Side-chain swaps in an antibody Fv against pyrimidine dimer DNA glycosylase

The target is pyrimidine dimer DNA glycosylase: MRMWNVDPKLMCRKHLLGEHVEMHMFAGTLAKGISIKGYVDGGLVEVENIRRRHDQLAAEMKARGFKHASPLREDCPLFCEGHVDSEANMIELARRCPECAEIIRKSGRSQ

The starting Fv has a heavy chain (HC) and a light chain (LC), each numbered sequentially: VH: QITLKESGPTLVKPTQTLTLTCTVSGFDLTFYDVHWIRQPPGKALEWLGVIEDAGIKVYNAAFMSRLTITKDNSKNQVVLTMNNMDPVDTATYYCARLPDHYSNDDYWGQGTLVTVSS VL: DIQMTQSPSSLSASVGDRVTITCKASQDIMYVEAWYQQKPGKAPKLLIYDADSRYTGVPDRFSGSGYGTDFTFTISSLQPEDIATYFCQQYPILSVTFGQGTKLEIK

Every structure and binding outcome here is a prediction, and none comes from measurement.

Introduced into the starting Fv, which serves as the template, HC I56Y is a predicted setback for binding. In CDR-H2, isoleucine lies against target G38, Y39 and L44. Tyrosine keeps G38 and Y39 but loses L44, suggesting that its long, flat ring fits this patch less well than a compact aliphatic group.

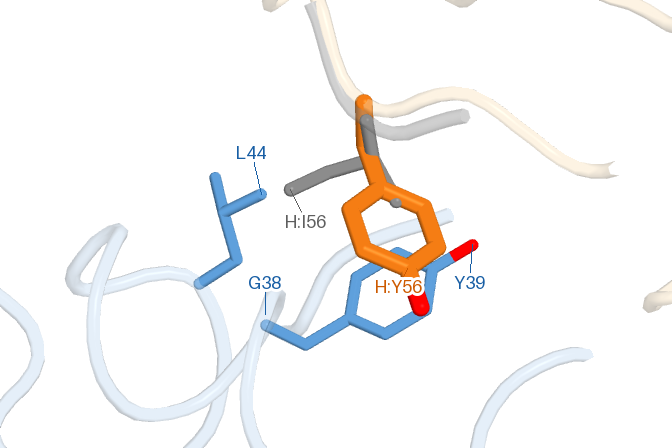
HC I56Y beside target G38, Y39 and L44, with the old side chain gray, the new one orange and target residues blue. In every panel, a dashed line is a polar contact in that particular model; only those that persist from model to model count as bonds in the text.

In silico, the HC H101L mutant's affinity is on par with the template's. The CDR-H3 histidine rests on target G18, V21, E22 and M25 and hydrogen-bonds to E22. Leucine gives up that bond and M25 but covers the rest, so filling the space may matter more than polarity. The template keeps histidine.

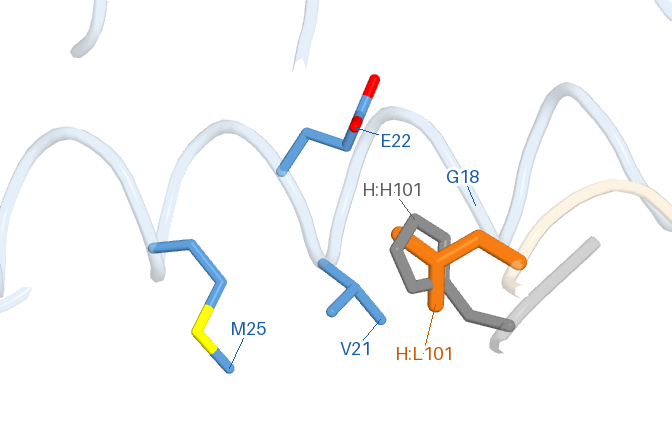
HC H101L with target G18, V21, E22 and M25.

Against the target, the HC E52L/A54D form is predicted to perform worse than the template. In CDR-H2, E52 hydrogen-bonds to target Y39 and the backbone of M1, while HC A54 touches target L44. The mutant docks differently, its leucine only grazing target H68 and its aspartate G65 and F66. Lost hydrogen bonds or a charge placed beside a hydrophobic residue could each be responsible.

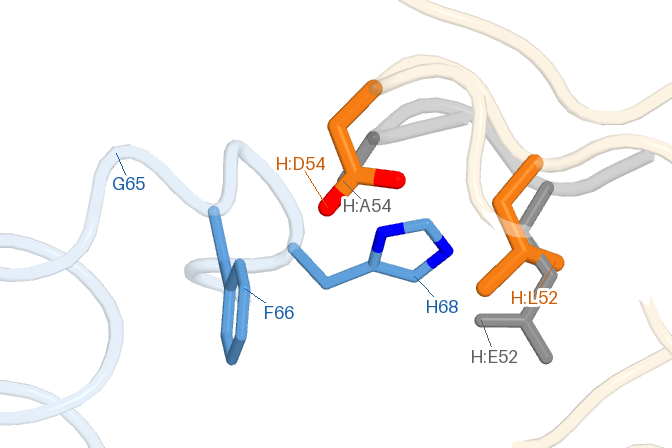
HC E52L/A54D near target G65, F66 and H68, with the old binder laid onto the new pose.

Following HC E52M alone, computed affinity decreases relative to the template. Methionine touches target M1 but cannot reproduce glutamate's hydrogen bonds, and it leaves Y39. Nearby, HC A54 loses target L44 and HC I56 loses target G38. A new salt bridge from LC D50 to target K14 apparently cannot make up for the loosened CDR-H2.

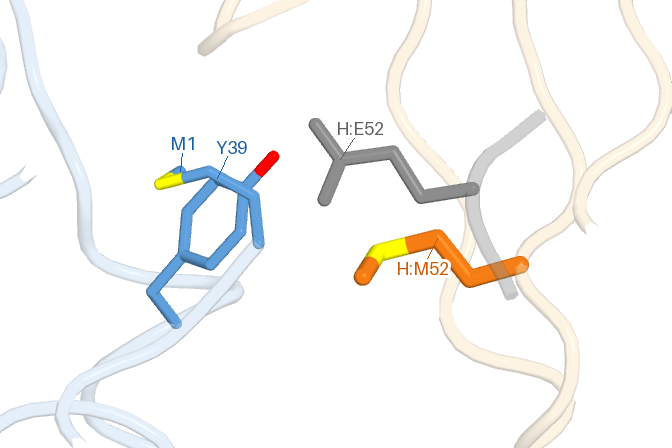
HC E52M with target M1 and Y39.

The HC Y102L mutant's modelled grip is no tighter or looser than before. The CDR-H3 tyrosine hydrogen-bonds to target W4 and E22 and lies against H15, G18 and E22. Leucine retains only H15 and G18, and LC P92 loses target M25. The contacts do not explain why these losses cost so little. Tyrosine stays.

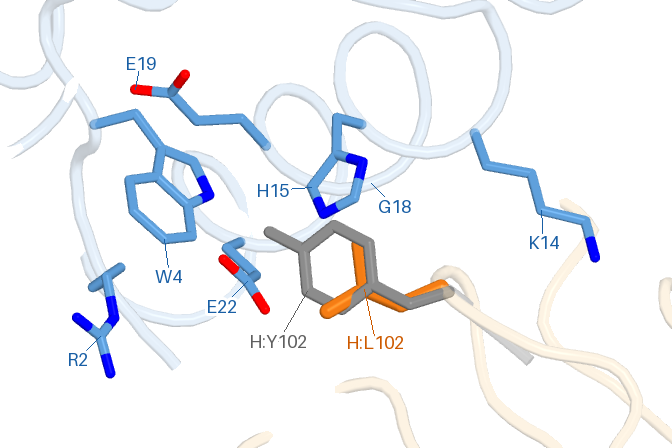
HC Y102L amid target residues including W4, H15, G18 and E22.

Introduced together, HC E52V/D53P are a large predicted setback. In the template, HC E52 bonds to target M1 and Y39, and HC D53 forms salt bridges with target R2 and R96. The mutant cannot be placed reliably, so its contacts are unknown. Removing both carboxylates probably strips CDR-H2 of its polar anchors, and proline may also distort the loop.

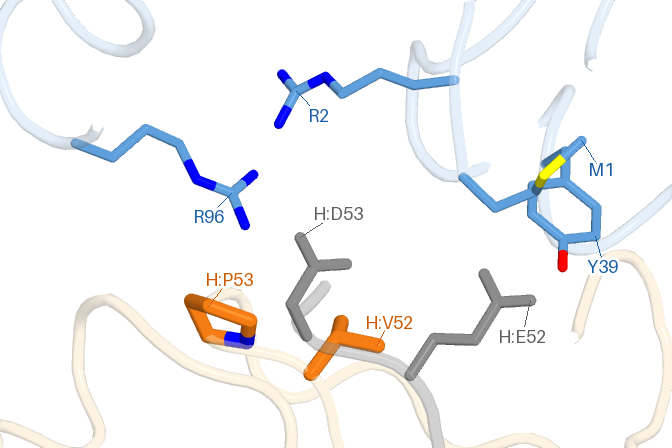
HC E52V/D53P with target M1, R2, Y39 and R96.

In silico, the LC P92F mutant's affinity improves over the template's. Proline in CDR-L3 touches target M25, whereas phenylalanine lies against V21 and H24 on the same helix. HC Y102 also gains target E19, and LC L94 trades target T29 for M25. The broad ring plausibly covers this largely nonpolar helix face better. The swap enters the template.

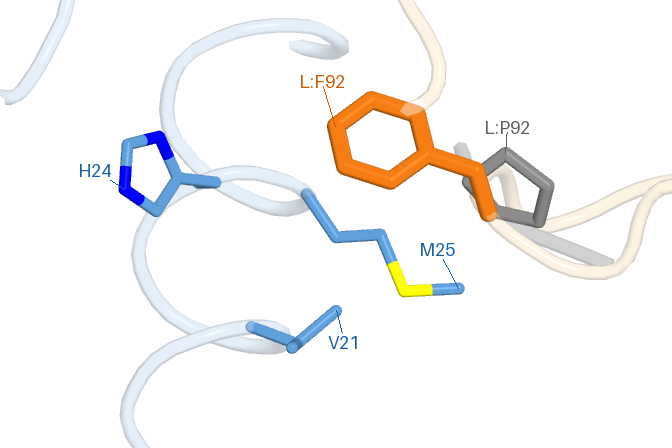
LC P92F with target V21, H24 and M25.

Against the target, the HC I56V/LC L94P form is expected to perform better than the template. Valine keeps target G38 and Y39 but lets go of L44. Proline in CDR-L3 keeps target M1 while losing Y39 and M25, the latter taken up by LC F92. HC H101 loses its bond to target E22, and HC Y102 its packing against target W4 and E19. These mostly lost contacts do not explain the gain, and neither swap can be credited alone. Both are carried forward.

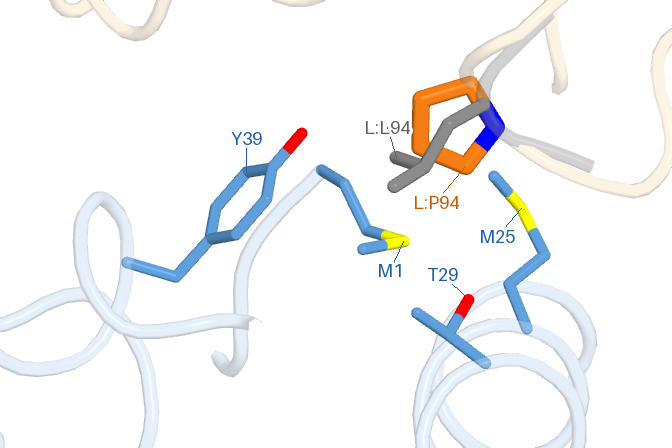
LC L94P with target M1, M25, T29 and Y39.

Following LC I93E, predicted affinity is maintained. This CDR-L3 isoleucine only brushes target M25 and T29, while glutamate reaches K32 to form a salt bridge. Among other adjustments, LC F92 moves from target M25 to V21. The ion pair may only repay the cost of taking water from its charges, and the swap is not kept.

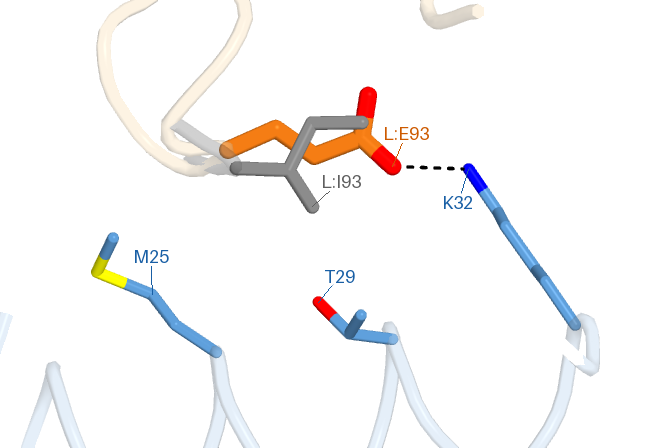
LC I93E with target M25, T29 and K32.

The LC F92L mutant's computed grip is about as tight as before. Phenylalanine sits on target H24 and M25 in this template, whereas leucine merely skims M1, V21 and M25. The thinner contact carries no evident penalty in this setting, for reasons the structure leaves unclear. The template retains phenylalanine.

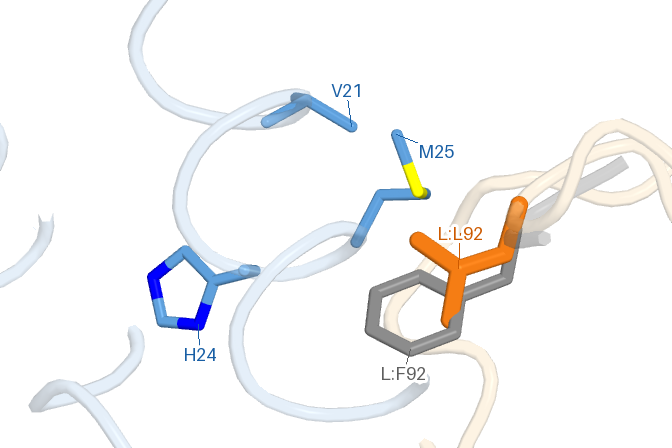
LC F92L with target V21, H24 and M25.

Introduced into CDR-L1, LC Y31W is predicted to be neutral for binding. Both rings lean on target V21, and the larger indole finds no further partner, which may be why it adds nothing. Tyrosine remains.

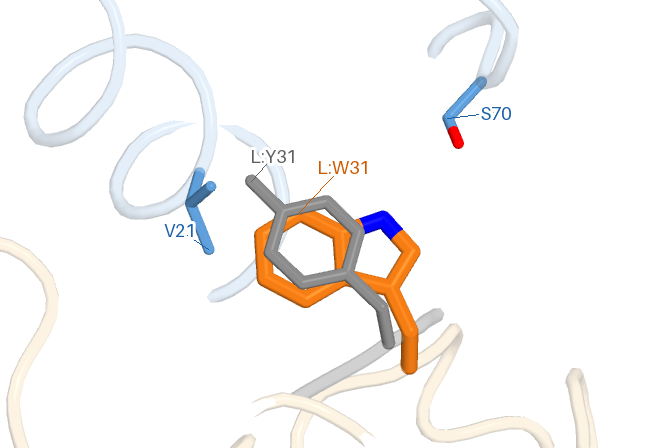
LC Y31W with target V21 and S70.

In silico, the HC E52Q mutant's affinity is level with the template's. Glutamine loses the bond to the target M1 backbone but still lies against Y39 and hydrogen-bonds to it. Set beside the methionine result, this suggests that the position needs a polar partner for target Y39 more than a negative charge. Glutamate is retained.

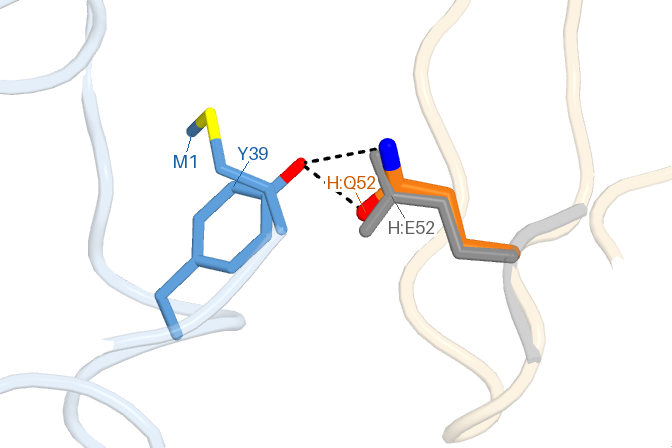
HC E52Q with target M1 and Y39.

Against the target, the LC I93S form performs better than the template in the prediction. Isoleucine grazes target M25 and T29, and serine is just as marginal against M1 and M25. The gains appear elsewhere: HC H101 reaches target M1 and recovers its bond to E22, and LC M30 meets target V21. A small residue here may let the neighbouring loops settle more closely. This mutant becomes the template.

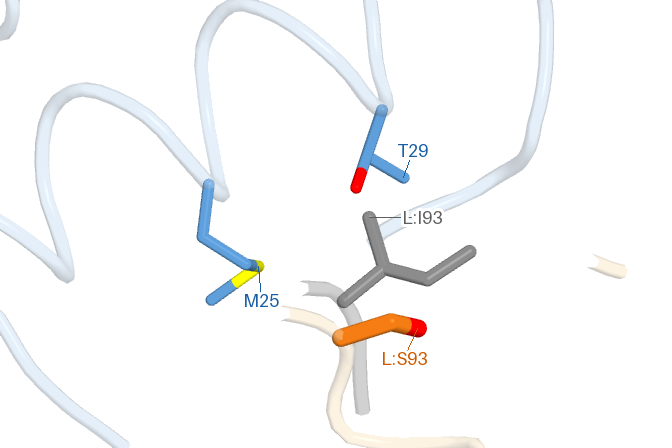
LC I93S with target M25 and T29.

Following HC D53Q/V56H, computed affinity falls far below the template's. The aspartate's salt bridges to target R2 and R96 vanish, as does the valine's contact with Y39, and neither new residue finds a lasting partner. The Fv shifts, pulling HC T30 and F31 off target R96 and breaking the bond from HC E52 to target M1. New hydrogen bonds to target K14 and L17 do not rescue it. Loss of the charge is a plausible cause, though the histidine may contribute.

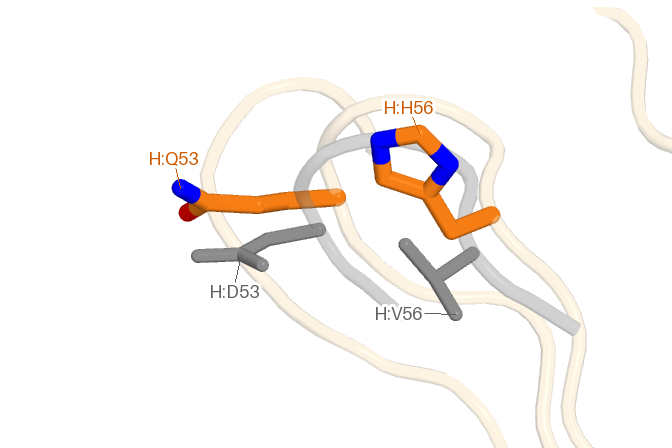
HC D53Q/V56H, with the old binder laid onto the new pose and no target residue close enough to draw.

With LC F92L now made next to LC S93, the modelled grip is looser than the template's. Here phenylalanine spans target V21, H24 and M25, all of which leucine scarcely reaches. The HC H101 and LC M30 contacts that arrived with serine also disappear. Since the same swap is neutral beside LC I93, the ring's value seems to depend on its neighbour allowing it to seat fully.

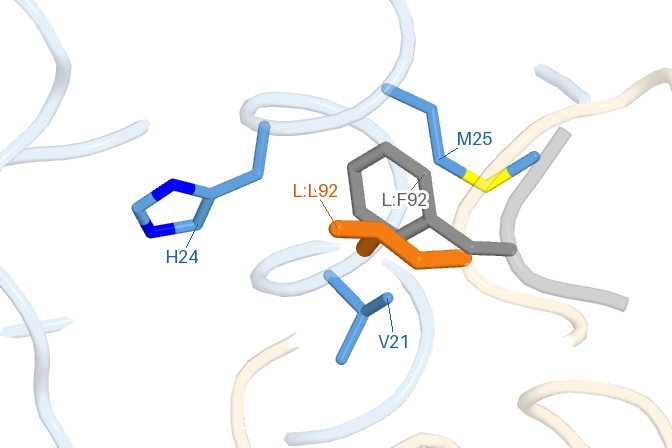
LC F92L against target V21, H24 and M25.

Introduced into CDR-L1, LC V32Y is a setback for predicted binding. Tyrosine touches target V21 just as valine does, but LC Q27 loses its bond to target K32, LC M30 leaves target H24 and HC H101 leaves target M1. Although the heavy chain gains target E19 and E92, the extra bulk appears to unsettle the surrounding fit.

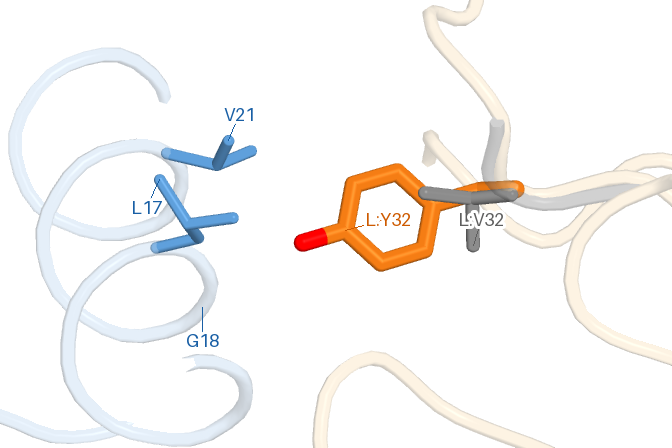
LC V32Y near target L17, G18 and V21, with the old binder laid onto the new pose.

In silico, the HC V56L/LC S93F mutant's affinity declines steeply relative to the template's. Locally both swaps add contact: leucine extends from target Y39 to G38 and L44, and phenylalanine presses on M25, which serine only brushes. Yet HC H101 loses target M1 and its bond to E22, and the HC T30 backbone loses its bond to target R96. Bulk at LC 93 may undo the fit that serine allows, but the two swaps are not tested separately.

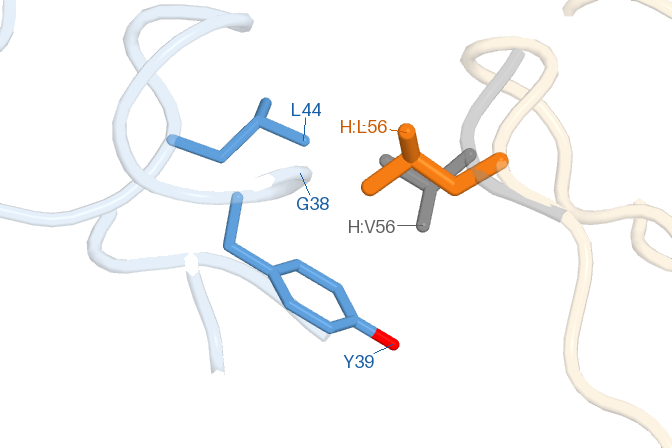
HC V56L with target G38, Y39 and L44.

Against the target, the HC D28S/LC P94T form is predicted to perform on a par with the template. The CDR-H1 aspartate hardly reaches target R95, and serine makes no consistent contact. Threonine preserves proline's contacts with target M1, M25 and Y39, while HC Y102 gains target E19. The interface seems little altered, and neither swap is adopted.

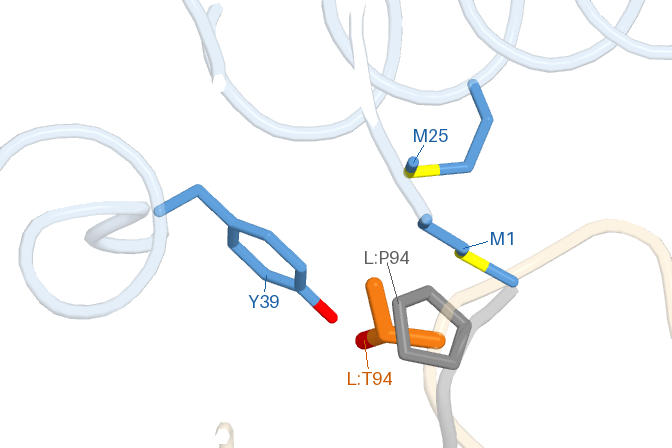
LC P94T with target M1, M25 and Y39.

The best design overall carries HC I56V and LC P92F/I93S/L94P, and is predicted to bind far better than the starting Fv, with a confidently modelled interface. Its sequence is: VH: QITLKESGPTLVKPTQTLTLTCTVSGFDLTFYDVHWIRQPPGKALEWLGVIEDAGVKVYNAAFMSRLTITKDNSKNQVVLTMNNMDPVDTATYYCARLPDHYSNDDYWGQGTLVTVSS VL: DIQMTQSPSSLSASVGDRVTITCKASQDIMYVEAWYQQKPGKAPKLLIYDADSRYTGVPDRFSGSGYGTDFTFTISSLQPEDIATYFCQQYFSPSVTFGQGTKLEIK

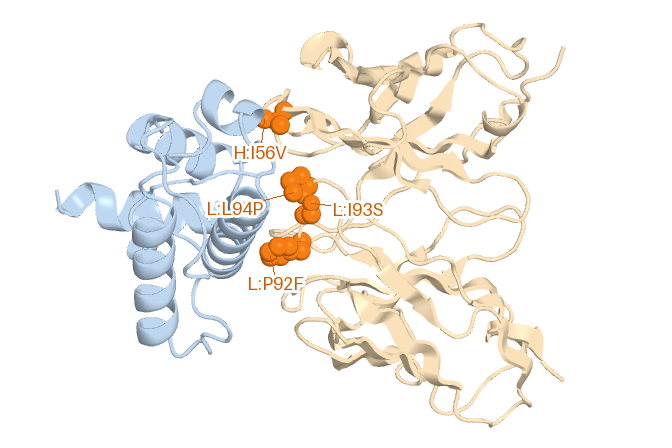
The whole final complex, with the target pale blue, the binder pale orange and side chains that differ from the start as orange spheres.

The predictions favor a binder that combines polar anchors in CDR-H2 with a close fit along the target helix bearing V21, H24 and M25. HC 52 does best as glutamate or glutamine, hydrogen-bonded to target Y39. An aspartate at HC 53 pairs with target R2 and R96, and both mutants lacking it fare very poorly, although each carries a second swap. HC 56 suits a compact aliphatic residue against target Y39. HC H101 and Y102 cover the surface around target G18 and E22, and each tolerates leucine in the starting Fv.

In CDR-L3, the favored arrangement is an aromatic ring at LC 92, a small serine at LC 93, and proline or threonine at LC 94 against target M1, M25 and Y39. The predictions argue against a nonpolar residue at HC 52, tyrosine at HC 56 or LC 32, and probably loss of the HC 53 charge or a large ring at LC 93. An added salt bridge or packing contact does not by itself raise predicted affinity, so each swap is best judged by how the neighbouring loops sit afterward.